How can a binder cover a patch of leucine, isoleucine and aromatic side chains while accommodating the charged and polar groups around it? That is the problem posed by this largely helical site on ribosomal RNA large subunit methyltransferase H from Granulosicoccus sp. The binder is a nanobody, numbered sequentially rather than by an antibody scheme. However believable, the structures and binding effects here are computed, not measured.

Target sequence: MQVGIYAIGRKMPGWVNHACDDYTRRLPRRWQTTVREFTQARGDNSQTILSREADALLAAIPEKAHVVMLDSSGSQWSTEELASQLNRWQQLGRNLIFLVGGAEGLHVRCGEQANEIWSLSRLTFPHPLARVILLEQLYRAQSLNDNHPYHRG

Starting nanobody: QVQLVESGGGVVQTGDSLMLSCTVSGHTEGPRFLGWFRQTPRKQREFVAAIMGMIGIEIYGNSVKGRFTVSRDNAKNMVYLRMNSLKPEDTAVYFCAVLIPLSNRKKVGPIEFYWGQGTQVTVSS

In silico complex, binder last:
């Protein structure tokens, strides 16, 4: 299983890149986890912006990938539930792609293509944190599956 | 309920130091993110510094790297921001922020992100 994080927003602050790099190095090497950045689209209104972003994201998804959309409307998972999902996803033998929107979220077409919709938090937080939190949560969940002390706490 | 209480704000001079603190209560497991943001009236909330996960990865915004230090005391459920070499552009409302599991009476739930109410820091010329 190879893991891709497709995130709207380029030229992130150095602290975002540092944190993402740190957690990526801690994930299983066989995942070859990458963060792929997509340009925030411009447009006259939110729907035009989101639709253009969806075009770029969906065109980049590998054939037969397993797609997880990050959205506040999605299911909330505990660490144990996420660890169970990770085990199931690894058994599928497909590329695992996470879609991470910008400040305005993701177009409904992204949800239509997604196999799961996951909410990191019901509460609003700064959107640059989404990719960092995603990577930390993946590391914590995988640590639970490996019975590593990190998952404690 | 998770509650965040900031303290330590005030008025200081350029070049001074100040320490902010934040107490985090109402949880049963440690925070996944423990950090500081700041906001001026005309700008979006800017990331300042944070500690990520139990490993304690320290993360700093470019504008404060080398001048500010984030730290925590897990026994007291506190996070600190030591601010050195303060400049007028550091004037802002500083917010504590945490990403922490939502607890209930029977089990630990999914994570949630919480903000404090903020504390004012004013740096005079």
């Amino acid at each position: 299983m190879q893991v891709g994080i497709y995130a709207i927003g380029r030229k992130m602050p150095g602290w975002v890149n540092h944190a993402c790099d740190d957690y990526t190095r801690r994930l299983p090497r066989r995942w070859q986890t990458t963060v792929r950045e997509f340009t925030q689209a411009r447009g006259d209104n939110s729907q035009t912006i989101l639709s253009r972003e969806a075009d770029a994201l969906l065109a980049a998804i590998p054939e037969k990938a397993h797609v997880v959309m990050l959205d506040s409307s999605g299911s909330q998972w505990s660490t144990e539930e996420l660890a169970s999902q990770l085990n199931r996803w690894q058994q599928l033998g497909r590329n695992l792609i996470f879609l991470v929107g910008g400040a305005e979220g993701l177009h409904v077409r992204c949800g239509e293509q997604a196999n799961e919709i996951w909410s990191l938090s019901r509460l609003t937080f700064p959107h640059p944190l989404a990719r960092v939190i995603l990577l930390e949560q993946l590391y914590r969940a995988q640590s639970l599956n490996d019975n590593h002390p990190y998952h404690r706490g | 309920q998770v509650q965040l209480v900031e303290s330590g704000g005030g008025v200081v001079q350029t070049g001074d130091s100040l320490m902010l603190s934040c107490t985090v209560s109402g949880h049963t497991e440690g925070p996944r993110f423990l950090g500081w943001f700041r906001q001026t009236p005309r700008k979006q909330r800017e990331f300042v510094a944070a500690i990520m996960g139990m490993i304690g990865i320290e993360i700093y915004g470019n504008s404060v790297k080398g001048r500010f230090t984030v730290s925590r005391d897990n026994a007291k459920n506190m996070v600190y921001l030591r601010m050195n070499s303060l400049k007028p552009e550091d004037t802002a409302v500083y917010f504590c922020a945490v990403l922490i599991p939502l607890s209930n009476r029977k089990k630990v739930g999914p994570i949630e992100f919480y903000w404090g109410q903020g504390t004012q820091v004013t740096v005079s010329s």

Each variant is compared with its parent, the best design so far.

## Position 33

What does F33->V do in CDR1? It scores far below the parent. F33 rests against the target's L129, whereas the valine variant cannot be placed reliably. A short, branched side chain probably cannot fill the ring's space.

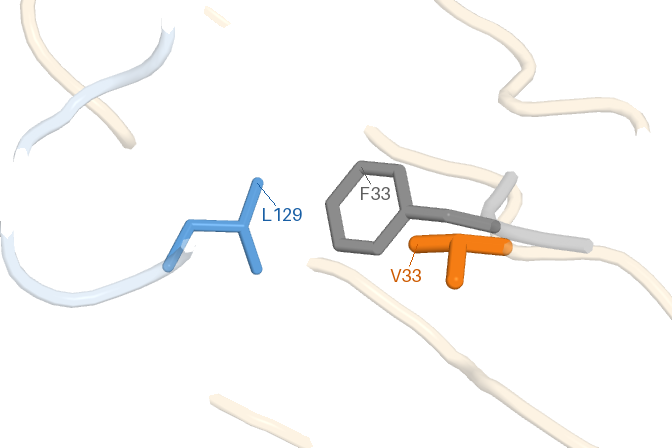
F33->V beside target L129, with the old side chain gray, the new one orange and target residues blue. In every panel, a dashed line is a polar contact in that particular model; the text goes by what most predictions agree on, which may be fewer bonds.

## Position 110

How does P110->S fare in CDR3? It scores level with the parent and is not kept. Proline lies against the target's Q76, which serine only grazes, while binder R32 gains contact with target E136. The proline ring seems dispensable.

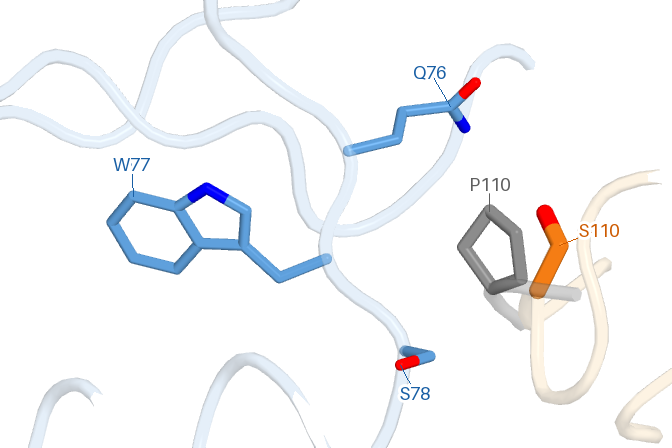
P110->S with target Q76, W77 and S78.

## Position 59

What follows from I59->T in CDR2? The substitution is predicted to weaken binding. Isoleucine meets W15 and A19 on a target helix, and with threonine no dependable binding arrangement emerges. A smaller, more polar side chain likely suits these nonpolar neighbors less well.

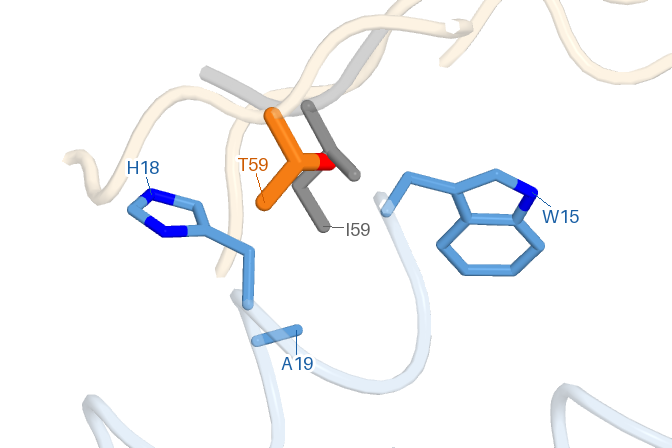
I59->T with target W15, H18 and A19.

## Position 111

Does I111->L in CDR3 make a difference? It scores about the same, so the parent stays. Both isomers contact the target's Q137. Leucine adds a backbone hydrogen bond to target S121, but binder I59 loses target A19, and the two changes may offset each other.

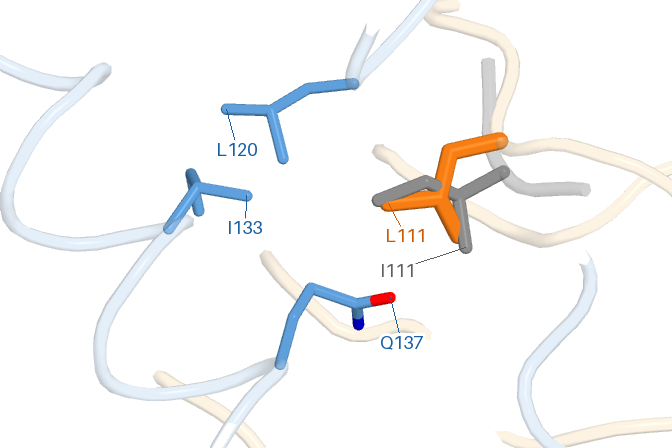
I111->L with target L120, I133 and Q137.

## Position 114

What about Y114->L at the end of CDR3? It is computed to be unfavorable. Tyrosine leans on the target's L123, while the leucine variant's placement is uncertain. Leucine is hydrophobic too, so the ring's size or shape may matter.

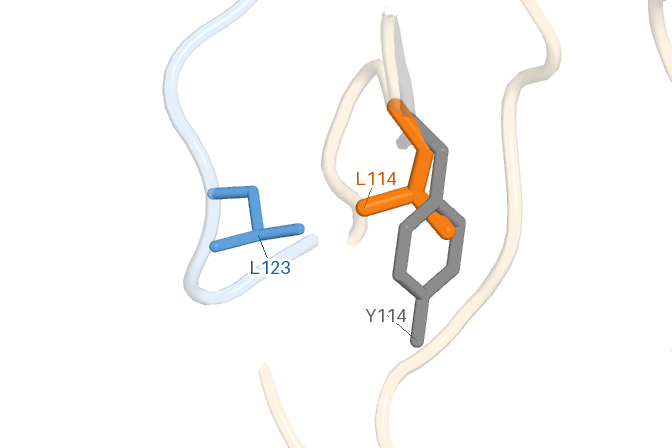
Y114->L near target L123, with the variant laid onto the parent's pose.

## Positions 99 and 111

How do L99->D and I111->L behave together in CDR3? The pair scores far below the parent. L99 and I111 contact the target's I133 and Q137 respectively, but the variant has no convincing fit. Since I111->L alone is neutral, suspicion falls on aspartate, whose charge would be costly to bury against isoleucine.

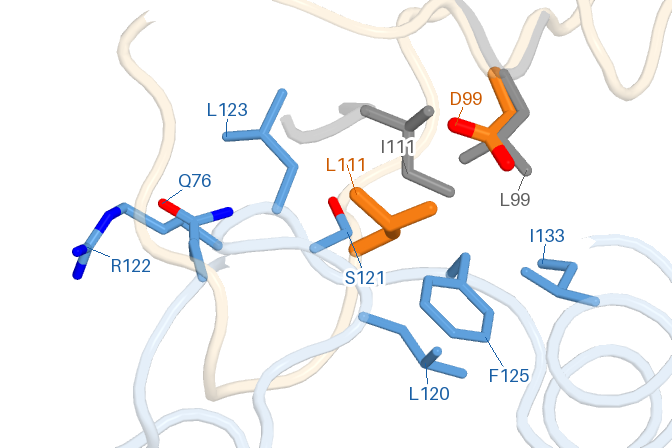
L99->D and I111->L laid onto the parent's pose, with target Q76, L120, S121, R122, L123, F125 and I133.

## Position 110 again

What does P110->L bring to CDR3? It is predicted to strengthen binding, and this variant becomes the parent. Where proline meets only the target's Q76, leucine extends along the loop to W77 and S78. Binder K107 also gains a salt bridge with target E81. Because serine makes no difference here, the benefit plausibly comes from leucine's reach rather than from removing proline.

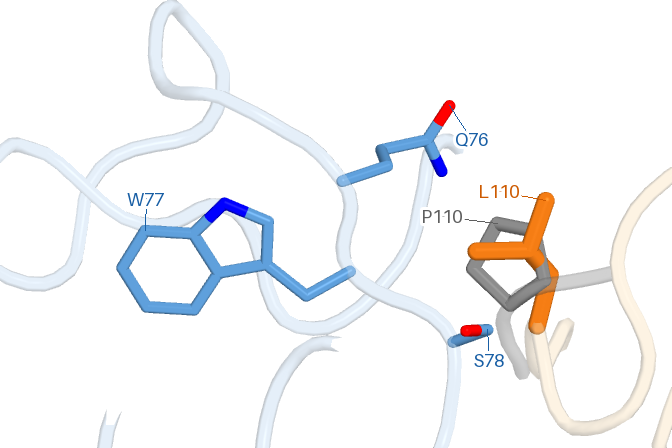
P110->L with target Q76, W77 and S78.

## Positions 30 and 110

What happens with G30->P in CDR1 plus L110->F in CDR3? The combination is computed to be strongly unfavorable. In the parent, G30 has no lasting target contact and L110 covers target Q76, W77 and S78; the variant cannot be positioned with confidence. Proline may strain CDR1, or phenylalanine may be too bulky, but neither is tested alone.

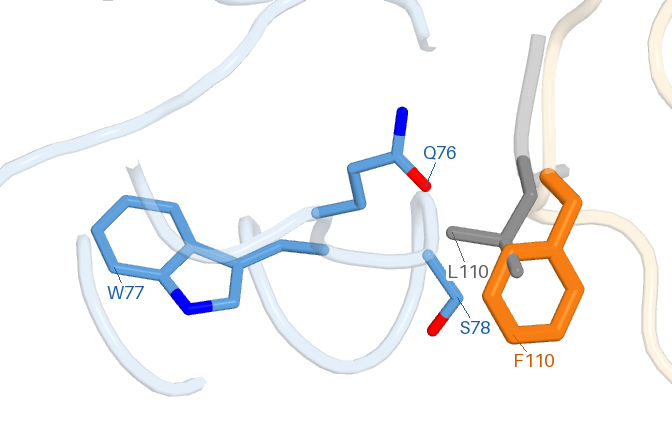
L110->F with target Q76, W77 and S78.

## Position 111 again

How does CDR3 respond to I111->Y? The variant scores far below the parent. Isoleucine nestles against the target's L120 and Q137, with its backbone hydrogen-bonded to S121, while tyrosine leaves the complex poorly defined. As leucine is tolerated earlier, the space probably fits a medium aliphatic group but not a large ring.

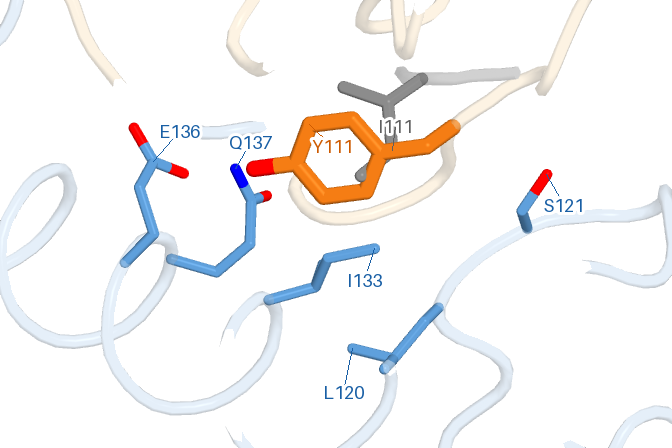
I111->Y laid onto the parent's pose, with target L120, S121, I133, E136 and Q137.

## Position 109

What is the effect of G109->L in CDR3? It is predicted to weaken binding greatly. Glycine skims the target's W77, S78 and T79, whereas leucine brushes only Q76. Binder M52 and K107 also lose contact with target E136 and E81 respectively. The loop may need glycine's small size or flexibility to sit in place.

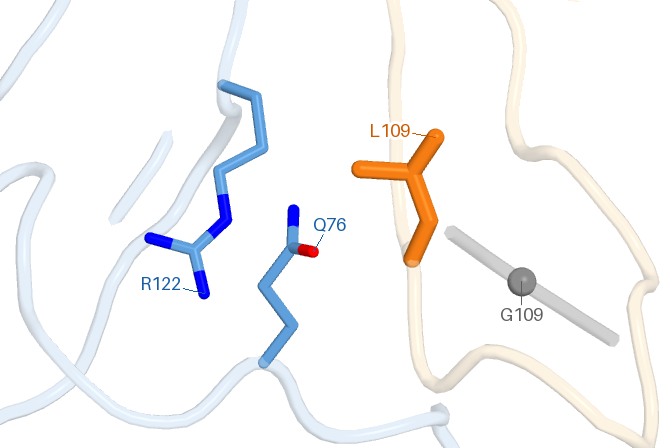
G109->L near target Q76 and R122, with the parent laid onto the variant's pose.

## Position 57

Where does I57->N in CDR2 land? It scores below the parent. Isoleucine lies across the target's D22 and Y23, and asparagine trades that packing for a hydrogen bond to D22. Binder Y114 gains target L123, while binder M52 loses target E136. The hydrogen bond apparently does not repay the lost packing.

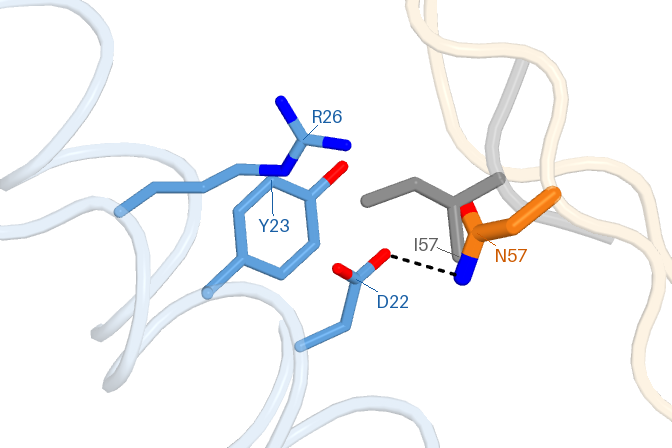
I57->N with target D22, Y23 and R26.

## Positions 99 and 113

What comes of pairing L99->I with F113->M in CDR3? The pair is computed to be favorable, and both are carried forward. I99 keeps the target's I133 and adds F125, while M113 retains phenylalanine's contacts with target F125, P126 and L129. Binder K107 loses its salt bridge to target E81, and binder L110 loses target W77. A closer hydrophobic fit may outweigh those losses, though neither substitution can be credited alone.

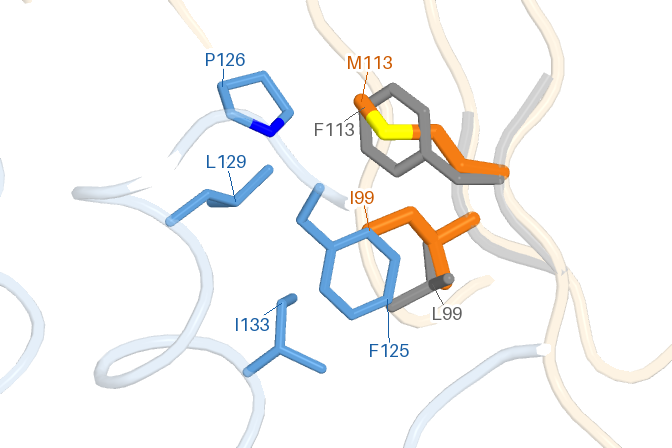
L99->I and F113->M with target F125, P126, L129 and I133.

## Position 31

How does P31->R fare in CDR1? It scores far below the parent. Both residues merely graze the target's R140, so the contacts do not explain the drop. Lost loop rigidity and repulsion between arginines are possibilities.

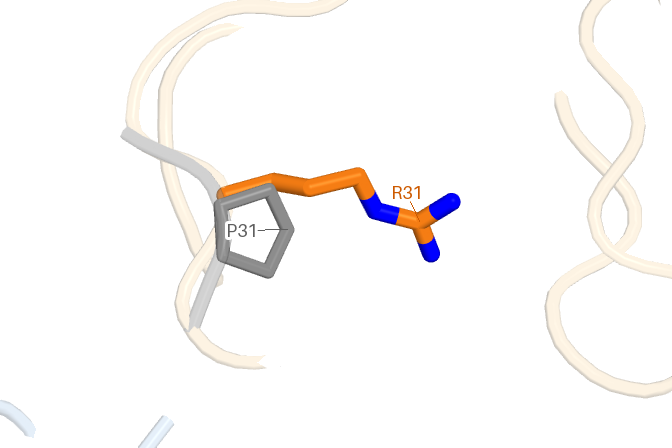
P31->R, with no target residue close enough to draw.

## Positions 30 and 58

What do G30->Y in CDR1 and E58->L in CDR2 do together? They are predicted to weaken binding sharply. Position 30 loses its faint contact with the target's G153, while position 58 stays at the fringe of target H18. Binder R32 loses a hydrogen bond to target T79, which may contribute, but this variant alone cannot separate the substitutions.

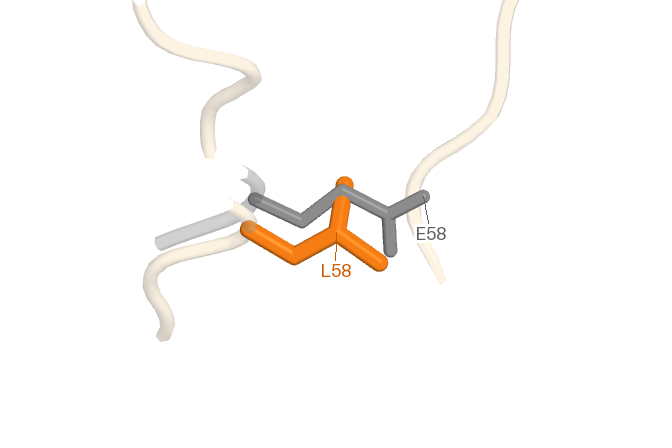
E58->L, with no target residue close enough to draw.

## Position 30 alone

And G30->Y by itself? It is computed to be unfavorable, though less so than the pair. The light contact with target G153 and the hydrogen bond from binder R32 to target T79 again disappear. Tyrosine therefore seems to disturb CDR1, and E58->L likely adds a cost in the pair that its contacts do not explain.

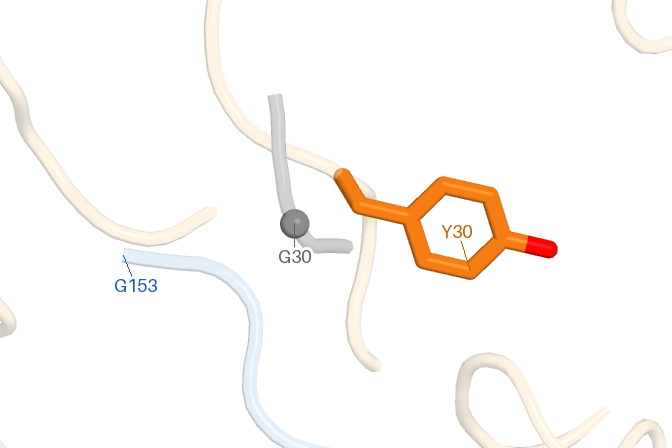
G30->Y with target G153.

## Position 108

What does V108->R change in CDR3? The variant scores above the parent and replaces it. Like valine, arginine only brushes the target's S78. The contact changes lie in CDR2, where binder M54 leaves target G153 for Y139 and R140, and binder I55 gains target Y139. The benefit may be indirect, as arginine's own contacts do not account for it.

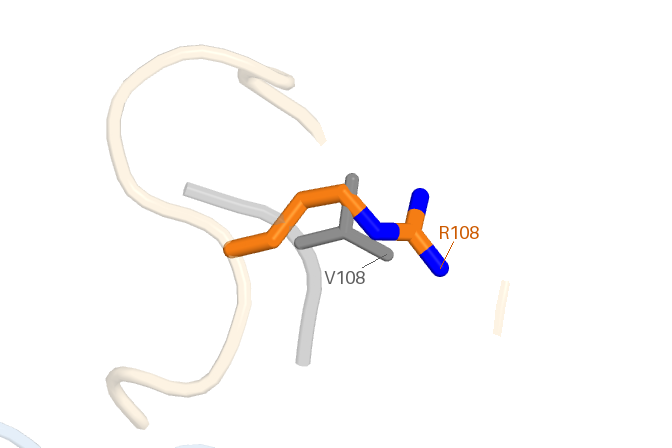
V108->R, with no target residue close enough to draw.

## The resulting design

Which design is best overall? The one carrying L99->I, V108->R, P110->L and F113->M scores far above the starting nanobody, and its interface is predicted with confidence.

Final nanobody: QVQLVESGGGVVQTGDSLMLSCTVSGHTEGPRFLGWFRQTPRKQREFVAAIMGMIGIEIYGNSVKGRFTVSRDNAKNMVYLRMNSLKPEDTAVYFCAVIIPLSNRKKRGLIEMYWGQGTQVTVSS

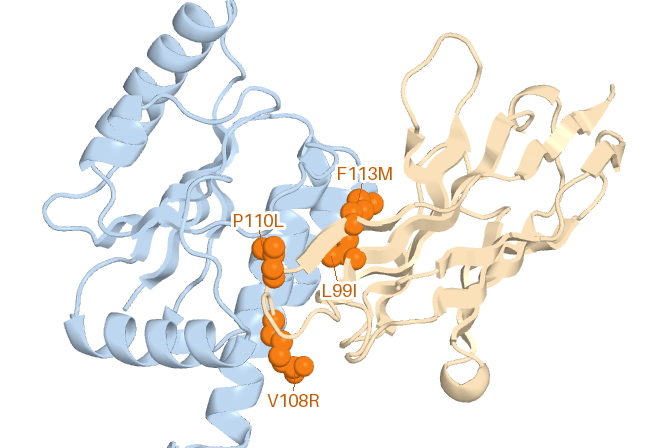
The whole final complex, with the target pale blue, the binder pale orange and side chains that differ from the start as orange spheres.

## What the target wants

What do the predictions favor? Chiefly, they favor hydrophobic side chains of well-matched size. The binder's F33, I99 and M113 together cover the target's F125, P126, L129 and I133, with framework F37 and W115 also meeting P126. In the binder, position 111 suits isoleucine or leucine, position 110 does best with leucine, and aromatic rings outscore the aliphatic replacements tried at 33 and 114.

Along the target helix bearing W15, A19 and D22, isoleucine is preferred to the polar residues tried at binder positions 57 and 59. Binder R32, F47, M52, M54 and I55 complete the modelled interface but are never varied. At its edge, binder position 108 favors arginine over valine.

The predictions argue against tyrosine at 111, bulky replacements for the binder's G30 and G109, arginine at 31 and, probably, a buried charge at 99.